# A nanobody interface on a MerR-type helix-turn-helix domain

An arginine on a short strand is the most distinctive residue of the site considered here, offering both a positive charge to pair with and a long stem to rest against. It belongs to an HTH merR-type domain-containing protein from Actinomycetota, and the binder that meets it is a nanobody (VHH).

Target sequence, possibly one domain of the protein: MTAPRYVLARRPEMQLDVFARRCGLHPDMVRRLVALGLLACSRDAGGQPMFEPSALATVARIQRLRRGLGLNYAAIGLVLDLLDRIDELESASRRRRTSLWTSTS

Starting nanobody: EVQLQESGGGLVQAGGSLRLSCAASGRTDRIAGIGWFRQAPGKEREFVAEIQLFRGNTYYADSVKGRFTISRDNAKNTVYLQMNSLKPEDTAVYYCAAITIESGGFAYWGQGTQVTVSS

The two are predicted to dock like this:
Amino acid sequence: MTAPRYVLARRPEMQLDVFARRCGLHPDMVRRLVALGLLACSRDAGGQPMFEPSALATVARIQRLRRGLGLNYAAIGLVLDLLDRIDELESASRRRRTSLWTSTS
Amino acid sequence: EVQLQESGGGLVQAGGSLRLSCAASGRTDRIAGIGWFRQAPGKEREFVAEIQLFRGNTYYADSVKGRFTISRDNAKNTVYLQMNSLKPEDTAVYYCAAITIESGGFAYWGQGTQVTVSS
Repeated sequence: MTAPRYVLARRPEMQLDVFARRCGLHPDMVRRLVALGLLACSRDAGGQPMFEPSALATVARIQRLRRGLGLNYAAIGLVLDLLDRIDELESASRRRRTSLWTSTS
Repeated sequence: EVQLQESGGGLVQAGGSLRLSCAASGRTDRIAGIGWFRQAPGKEREFVAEIQLFRGNTYYADSVKGRFTISRDNAKNTVYLQMNSLKPEDTAVYYCAAITIESGGFAYWGQGTQVTVSS
């Protein structure tokens, strides 16, 4: 077996099992978040999911939306789309983006 | 079970265009995403593109970004791969594959359609 490509390449992407442990989730739940479109990933040549460190924050946000607002996964998807769009617009203006939830902590 | 059927392959000159279709049937209510892979003779199958059906997110291999577009129609059972600016290195058998919510990975595969790009 060869070493995982991401270990030898240029980016600190995580394979599914490593990422799931970092999130405190079963790998099947991570796969379901990807399948539902709630969690973005890249794919290696074989189609296996690879995750950047920023995806950890996305999982944490999903969990806060579920626990804090009681949203179902469809509603979480809408909220994440809106937050992504806001981030894109604010990145174009070069303004630092705070999480919508940090204003109430 | 999920069944997938590709169509639209053929012979095309370099620089030309083709549109592939992937029709899904069977238990399509479990499909969360449809992707395209390709396999050239003597090479490993490689990822090309994916569309996630729940939210419409799309992903592309670097080698096809800007040339290929994955989409679906409103019926939700057919996914298209629009291939523009084709190159001889795009020559391969193209497979569509489905992700289900239960599998979380590409678990169902079509039989493939040949795409040949001549110079």

All structures and binding effects described here are model predictions, and experiments might show otherwise. Numbering runs sequentially along each chain and follows no antibody scheme.

In the starting complex, this arginine, target Arg43, forms a salt bridge with binder Glu50 and lies against binder Phe47. The nanobody framework also meets the adjoining turn, where Phe47 makes a main-chain hydrogen bond with target Ala45 and Phe37 rests on target Gly47. Nearby, a target helix runs from about Asp28 to Leu36 and ends in a loop at Gly37. CDR1 and CDR3 touch this helix, while CDR2 covers its end and reaches a second target helix bearing Ala74, Gly77 and Asp81.

Each mutant carries one mutation in the nanobody and is compared with the current lead, initially the starting design.

## CDR3 and CDR2 along the target helices

Gly104Glu, in CDR3, is predicted to weaken binding. The glycine only grazes target Arg31, and the mutant cannot be placed on the target with confidence. A glutamate might be expected to pair with that arginine, but target Asp28 is also close, so repulsion may outweigh any attraction.

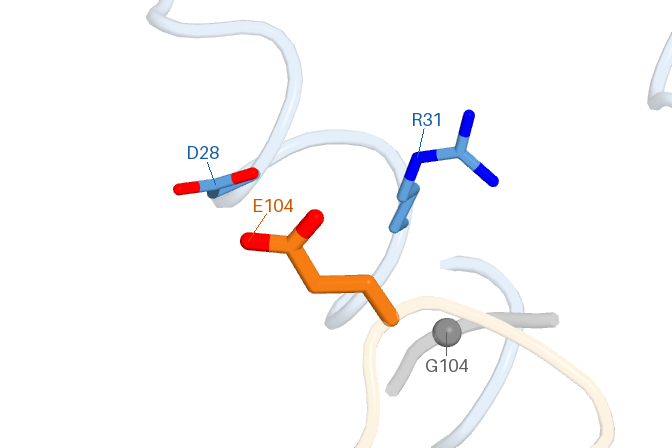
Gly104Glu near target Asp28 and Arg31, with the old side chain in gray, the new one in orange and target residues in blue. Throughout, dashed lines are the polar contacts of just the one model drawn; some don't hold up in repeat predictions, and the text doesn't count them.

The CDR2 mutant Arg55Gln is also predicted to bind worse. Arg55 lies against target Gly37 and Gly77, hydrogen-bonds to the backbone of each and forms a salt bridge with target Asp81. Glutamine is shorter and uncharged, and no reliable binding arrangement emerges with it. The arginine's reach and charge probably allow it to tie the target's loop to the second helix.

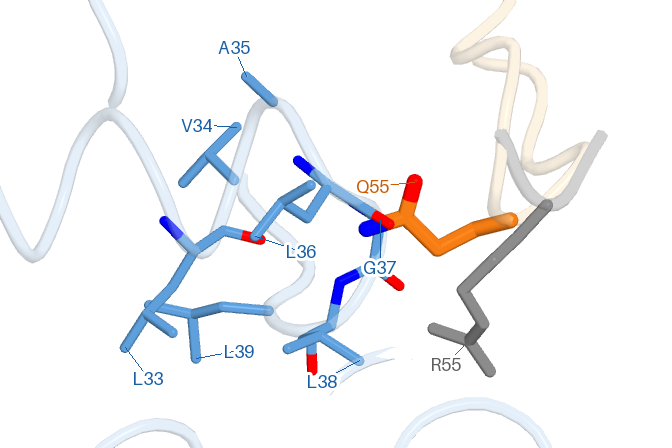
Arg55Gln, laid onto the earlier design's pose, beside target residues Leu33 to Leu39.

Ile99Gly, at the base of CDR3, is expected to reduce affinity. The isoleucine makes only marginal contact with target Ala35 and Arg43, yet without it the position of the nanobody becomes uncertain. Its branched, nonpolar side chain may fill space between helix and strand or steady CDR3, and glycine could do neither.

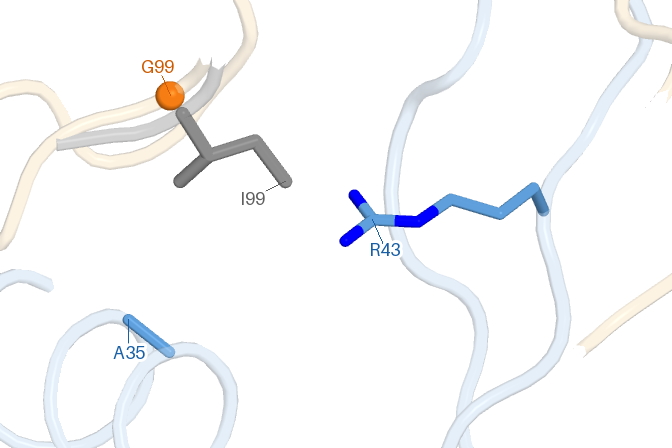
Ile99Gly, superimposed on the earlier design's pose, with target Ala35 and Arg43.

Further along CDR3, Ile101Val is predicted to be neutral. Isoleucine rests against target Arg32, whereas valine meets target Leu36, and binder Ile99 settles more closely on target Ala35. One nonpolar contact with the helix appears to substitute for another. The starting design remains the current lead.

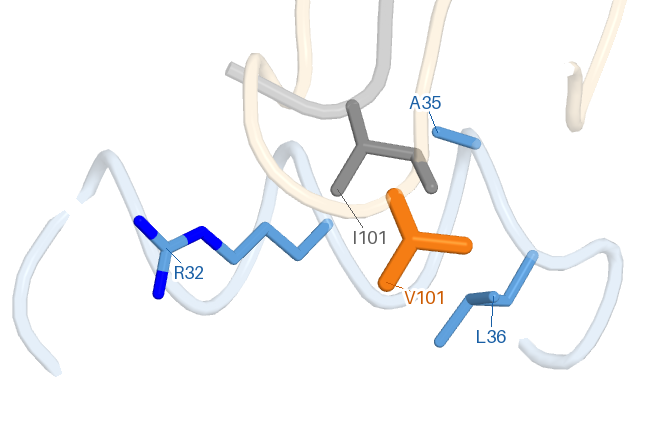
Ile101Val with target Arg32, Ala35 and Leu36.

## CDR2 at the end of the first helix

With Asn57Leu, predicted binding is essentially unchanged. The asparagine brushes target Gly37, and leucine makes fuller contact with it. Glycine offers little nonpolar surface to bury, which may explain why the closer fit brings no advantage.

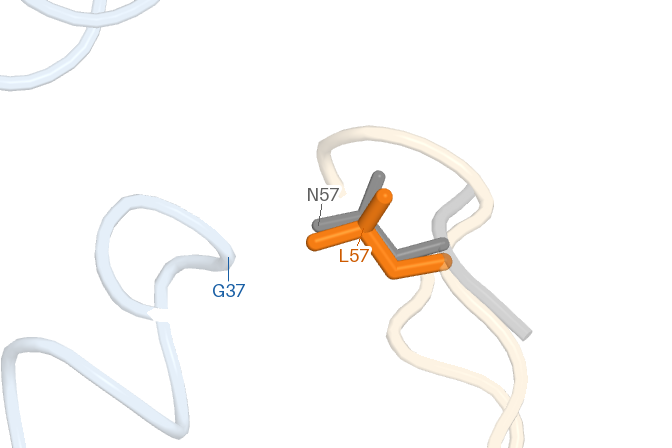
Asn57Leu next to target Gly37.

Phe54Trp is likewise predicted to bind about as well as the current lead. Phenylalanine lies against target Leu36 and Ala74. The larger indole keeps Ala74 but exchanges Leu36 for Gly77, so the added bulk seems to move the contact toward the second helix without improving it.

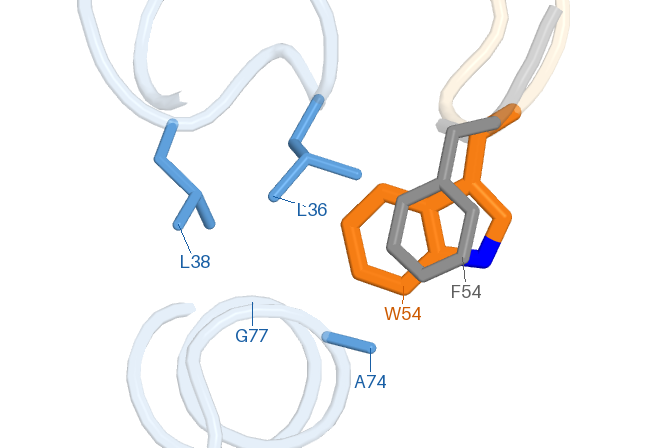
Phe54Trp among target Leu36, Leu38, Ala74 and Gly77.

At the same position, Phe54Ile is expected to enhance affinity, and it becomes the current lead. Isoleucine retains the contact with target Leu36 and gives up the one with Ala74, so the gain is not a matter of touching more of the target. A compact aliphatic group may fit against the leucine more comfortably than either aromatic ring, although the contacts alone do not establish this.

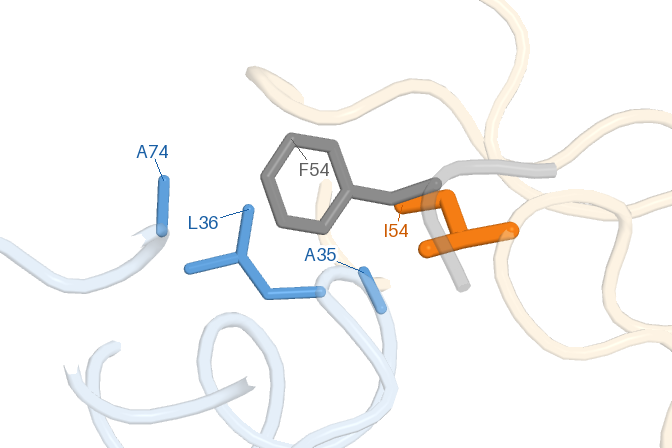
Phe54Ile with target Ala35, Leu36 and Ala74.

Predicted binding is stronger again with Gln52Asn. Gln52 hydrogen-bonds to the backbone of target Val34 in the starting complex, but in the Phe54Ile design it only skims Val34 and Gly37. Asparagine, one methylene shorter, forms a hydrogen bond to the backbone of target Ala35. The last turn of a helix exposes carbonyl groups that lack helical partners, and the shorter amide plausibly sits at a better distance to serve them. The current lead now carries both Phe54Ile and Gln52Asn.

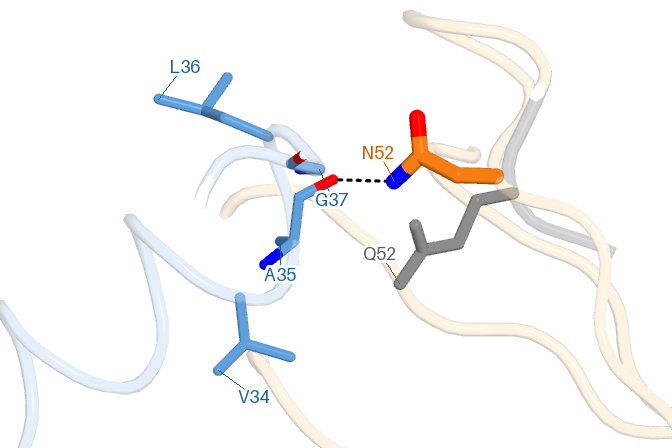
Gln52Asn beside target Val34, Ala35, Leu36 and Gly37.

## CDR3 and the margins of the site

Ile99Lys is predicted to be strongly deleterious. The light contacts of isoleucine with target Ala35 and Arg43 give way to a complex with no dependable geometry. Lysine would bring a positive charge into a partly nonpolar space close to Arg43. Together with the glycine mutant, this suggests that position 99 needs uncharged bulk, however modest its direct contacts look.

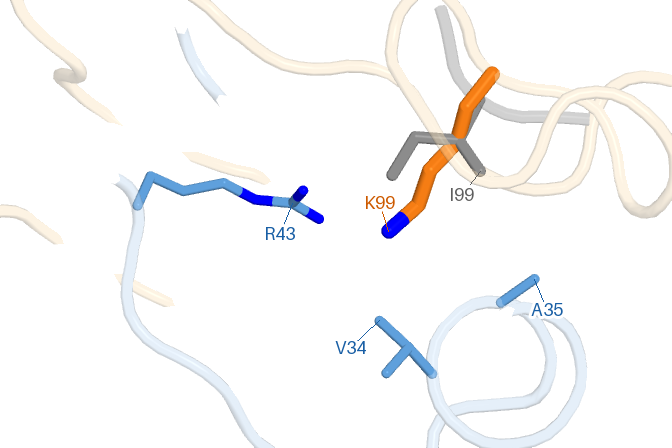
Ile99Lys with target Val34, Ala35 and Arg43.

Predicted binding is also much weaker for Phe106Asp. In the current lead, this CDR3 phenylalanine lies against target Arg43 and Gly47, while the aspartate mutant finds no convincing placement. An aromatic ring can cover an arginine side chain and the flat backbone of a glycine. A small carboxylate offers no such surface, and Arg43 already has an acidic partner in binder Glu50, which may be why the opposite charge fails to compensate.

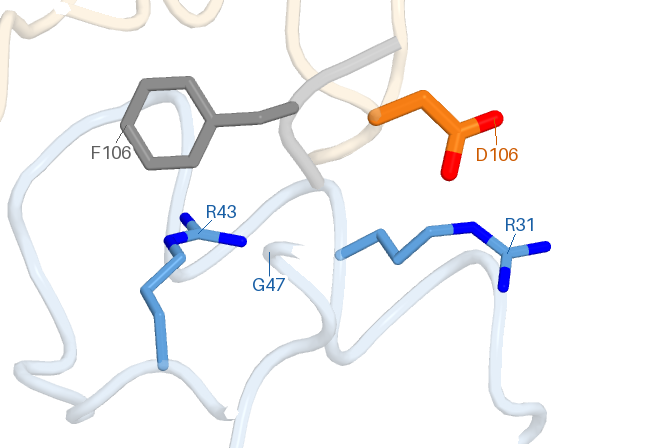
Phe106Asp with target Arg31, Arg43 and Gly47.

Thr100Ile leaves predicted affinity about where it is. Threonine has a faint contact with target Ala35, and isoleucine has no persistent contact with the target. Unlike its neighbour at position 99, this CDR3 side chain appears to contribute little.

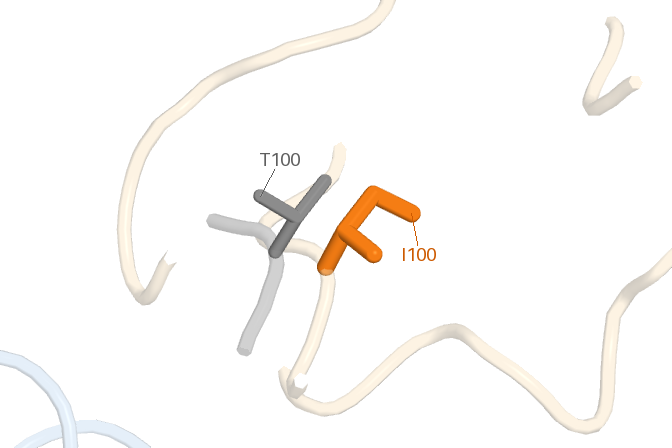
Thr100Ile, with no target residue near enough to be drawn.

Back in CDR2, Asn57Ser is predicted to be neutral. Serine loses the slight contact with target Gly37. Elsewhere, binder Glu44 meets target Ala45, and the backbones of binder Gly104 and Phe106 hydrogen-bond to target Arg43 and Gly47, respectively, without net benefit. Since asparagine, leucine and serine all fare similarly, position 57 seems permissive.

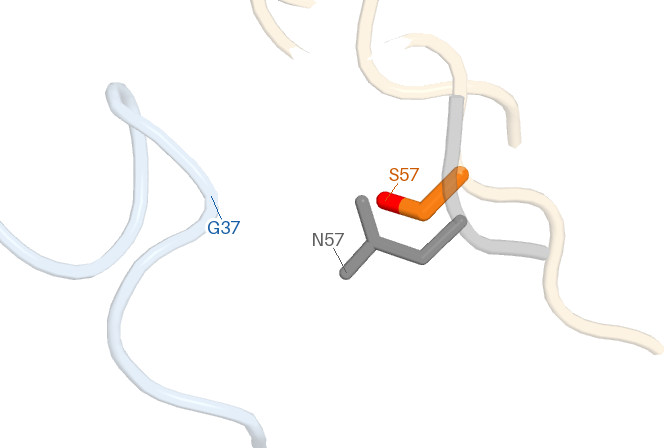
Asn57Ser next to target Gly37.

No appreciable change in affinity is expected from Asp29Ser, in CDR1. Neither side chain holds a lasting contact with the target, so the loss of the charge has little to disturb. Binder Asn52 gains a hydrogen bond to the backbone of target Val34 in this model, but that does not shift the outcome.

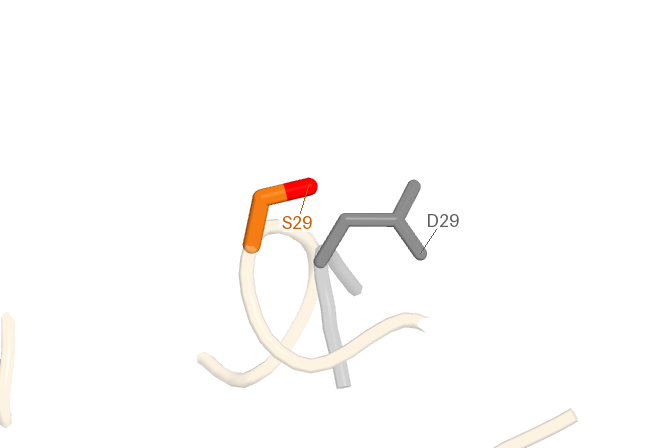
Asp29Ser, which lies too far from the target for any of its residues to be drawn.

Gly104Phe is predicted to bind neither better nor worse than the current lead. Glycine lightly touches target Arg31 and Ala35, and the new ring rests against Arg31. Because a large side chain is tolerated here, the earlier result with glutamate more likely reflects charge than size, though the two mutants are built on different leads. The design with Phe54Ile and Gln52Asn is retained.

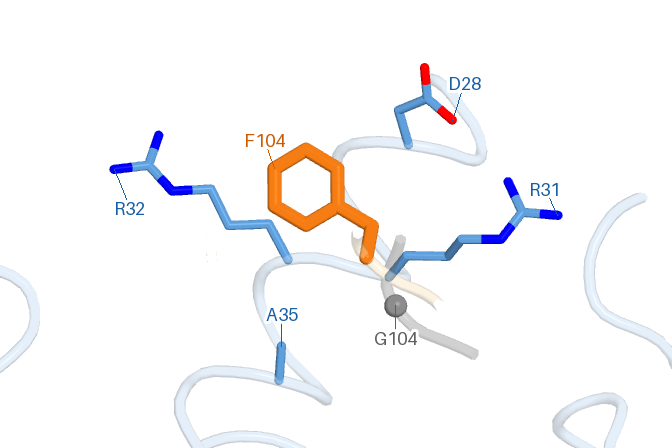
Gly104Phe with target Asp28, Arg31, Arg32 and Ala35.

## The arginine strand and the charged face of the helix

Glu50Pro, at the start of CDR2, is expected to reduce affinity sharply. It removes the salt bridge with target Arg43, and the model no longer settles on a trustworthy complex. Proline also lacks a backbone NH and may distort the nanobody strand in which it sits. The result is consistent with an important salt bridge, but cannot separate its loss from damage to the backbone.

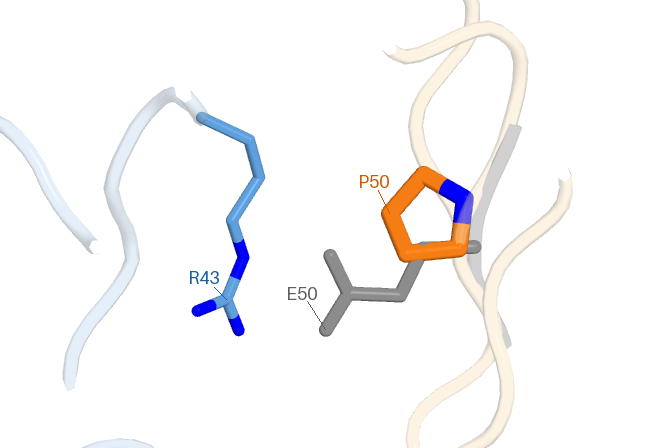
Glu50Pro, laid onto the earlier design's pose, with target Arg43.

For Ser103Asp, in CDR3, predicted binding stays about the same. Serine and aspartate both remain at the fringe of target Arg31, and no salt bridge forms. An acid that is merely in the vicinity of an arginine, and probably surrounded by water, seems to add little.

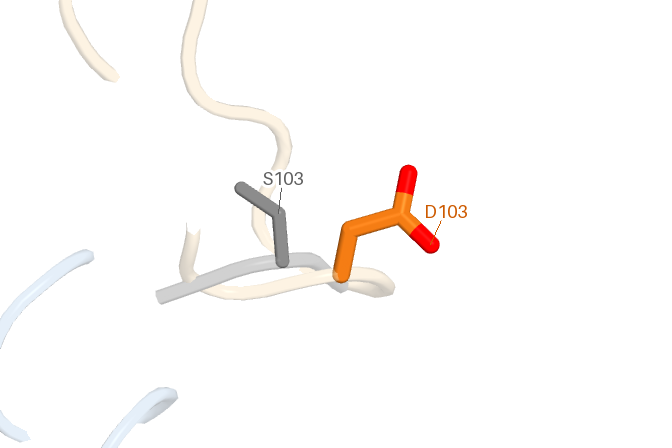
Ser103Asp, shown without target residues because none is close enough.

The CDR2 mutant Asn52Val is predicted to bind far worse. The hydrogen bond to the backbone of target Ala35 disappears, leaving only glancing contacts along target Val34 to Gly37. Valine is close to asparagine in size, but its side chain cannot donate a hydrogen bond and may shield the exposed carbonyls from water without satisfying them. Across the three residues examined here, a short polar amide appears to suit the helix end best.

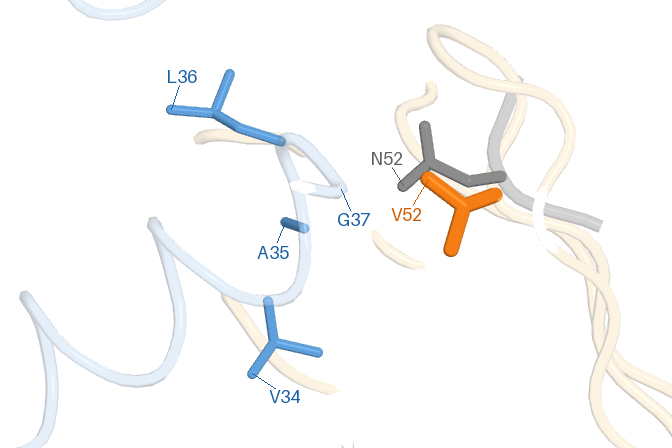
Asn52Val beside target Val34, Ala35, Leu36 and Gly37.

Gly105Arg, in CDR3, is predicted to be beneficial. The glycine has no sustained contact with the target, whereas arginine forms a salt bridge with target Asp28 and lies along target Arg31. This brings two positive charges close together, but arginines can stack, and the neighbouring aspartate probably offsets their repulsion. Binder Phe47 also gains contact with target Gly47, and binder Tyr59 with target Ser42 and Arg43, so some of the benefit may come from a closer seating overall. The mutation joins Phe54Ile and Gln52Asn in the current lead.

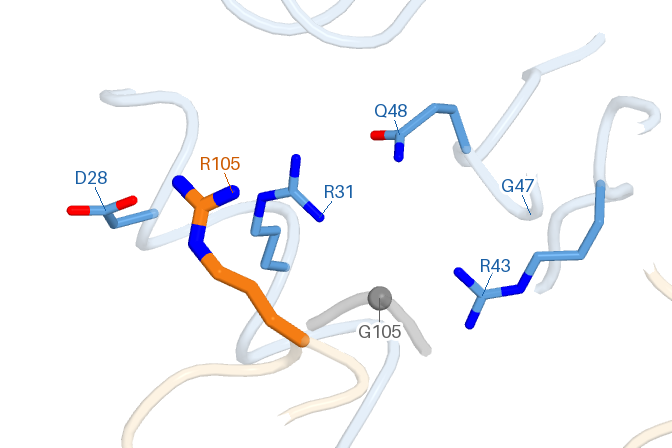
Gly105Arg with target Asp28, Arg31, Arg43, Gly47 and Gln48.

Tyr59Phe, in CDR2, has a neutral predicted effect. Both rings lie against target Ser42 and Arg43, which suggests that the aromatic surface supplies the contact and the hydroxyl is dispensable. The current lead keeps its tyrosine.

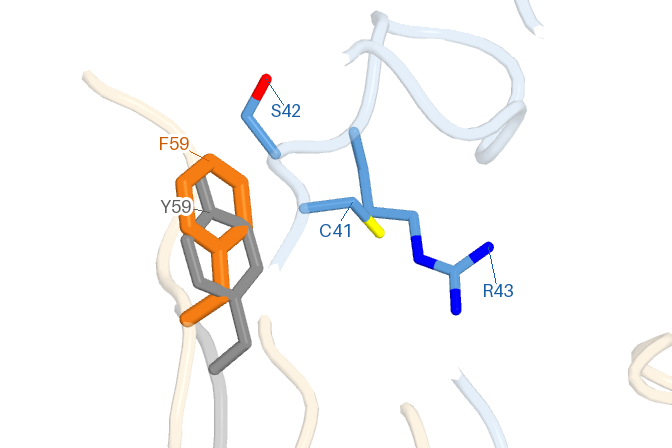
Tyr59Phe with target Cys41, Ser42 and Arg43.

## The interface as a whole

The best design combines Gln52Asn, Phe54Ile and Gly105Arg. It is predicted to bind far better than the starting nanobody, although the modelled interface carries only moderate confidence.

Final nanobody: EVQLQESGGGLVQAGGSLRLSCAASGRTDRIAGIGWFRQAPGKEREFVAEINLIRGNTYYADSVKGRFTISRDNAKNTVYLQMNSLKPEDTAVYYCAAITIESGRFAYWGQGTQVTVSS

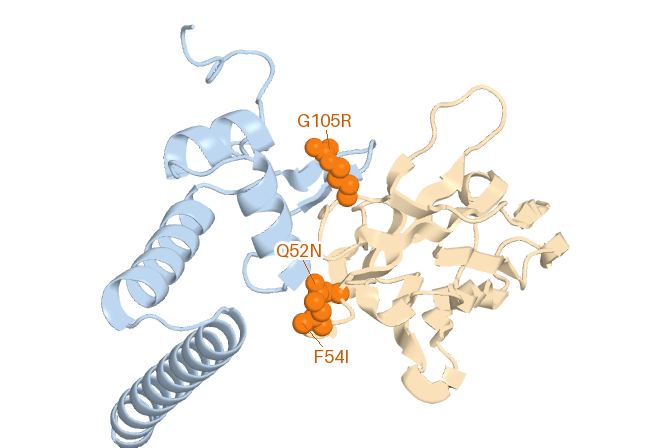
The whole final complex, with the target in pale blue, the binder in pale orange and the side chains that differ from the start as orange spheres.

Around target Arg43, the predictions favor an acid within a ring of aromatic residues. Binder Glu50 provides the salt bridge, and Phe47, Tyr59 and Phe106 provide the surrounding surface, with phenylalanine serving equally well at position 59. Binder Phe37 and Phe47 cover the turn at target Gly47, and binder Ala32 rests on target Ala35, but these three positions are untested by mutation.

At the end of the first helix, the predictions favor a short hydrogen-bond donor, Asn52, for the backbone of target Val34 and Ala35, and a compact aliphatic residue, Ile54, for target Leu36. Arginines are favored at either side of the site, with binder Arg55 reaching target Asp81 and the backbone of Gly37 and Gly77, and binder Arg105 reaching target Asp28. Binder position 99 is best left nonpolar and bulky, while positions 29, 57, 100, 101 and 103 accept the changes examined with little predicted effect.

On the same evidence, a binder should avoid an acid at position 104 or 106, glycine or lysine at 99, proline at 50, and the loss of either the hydrogen-bond donor at 52 or the long basic side chain at 55.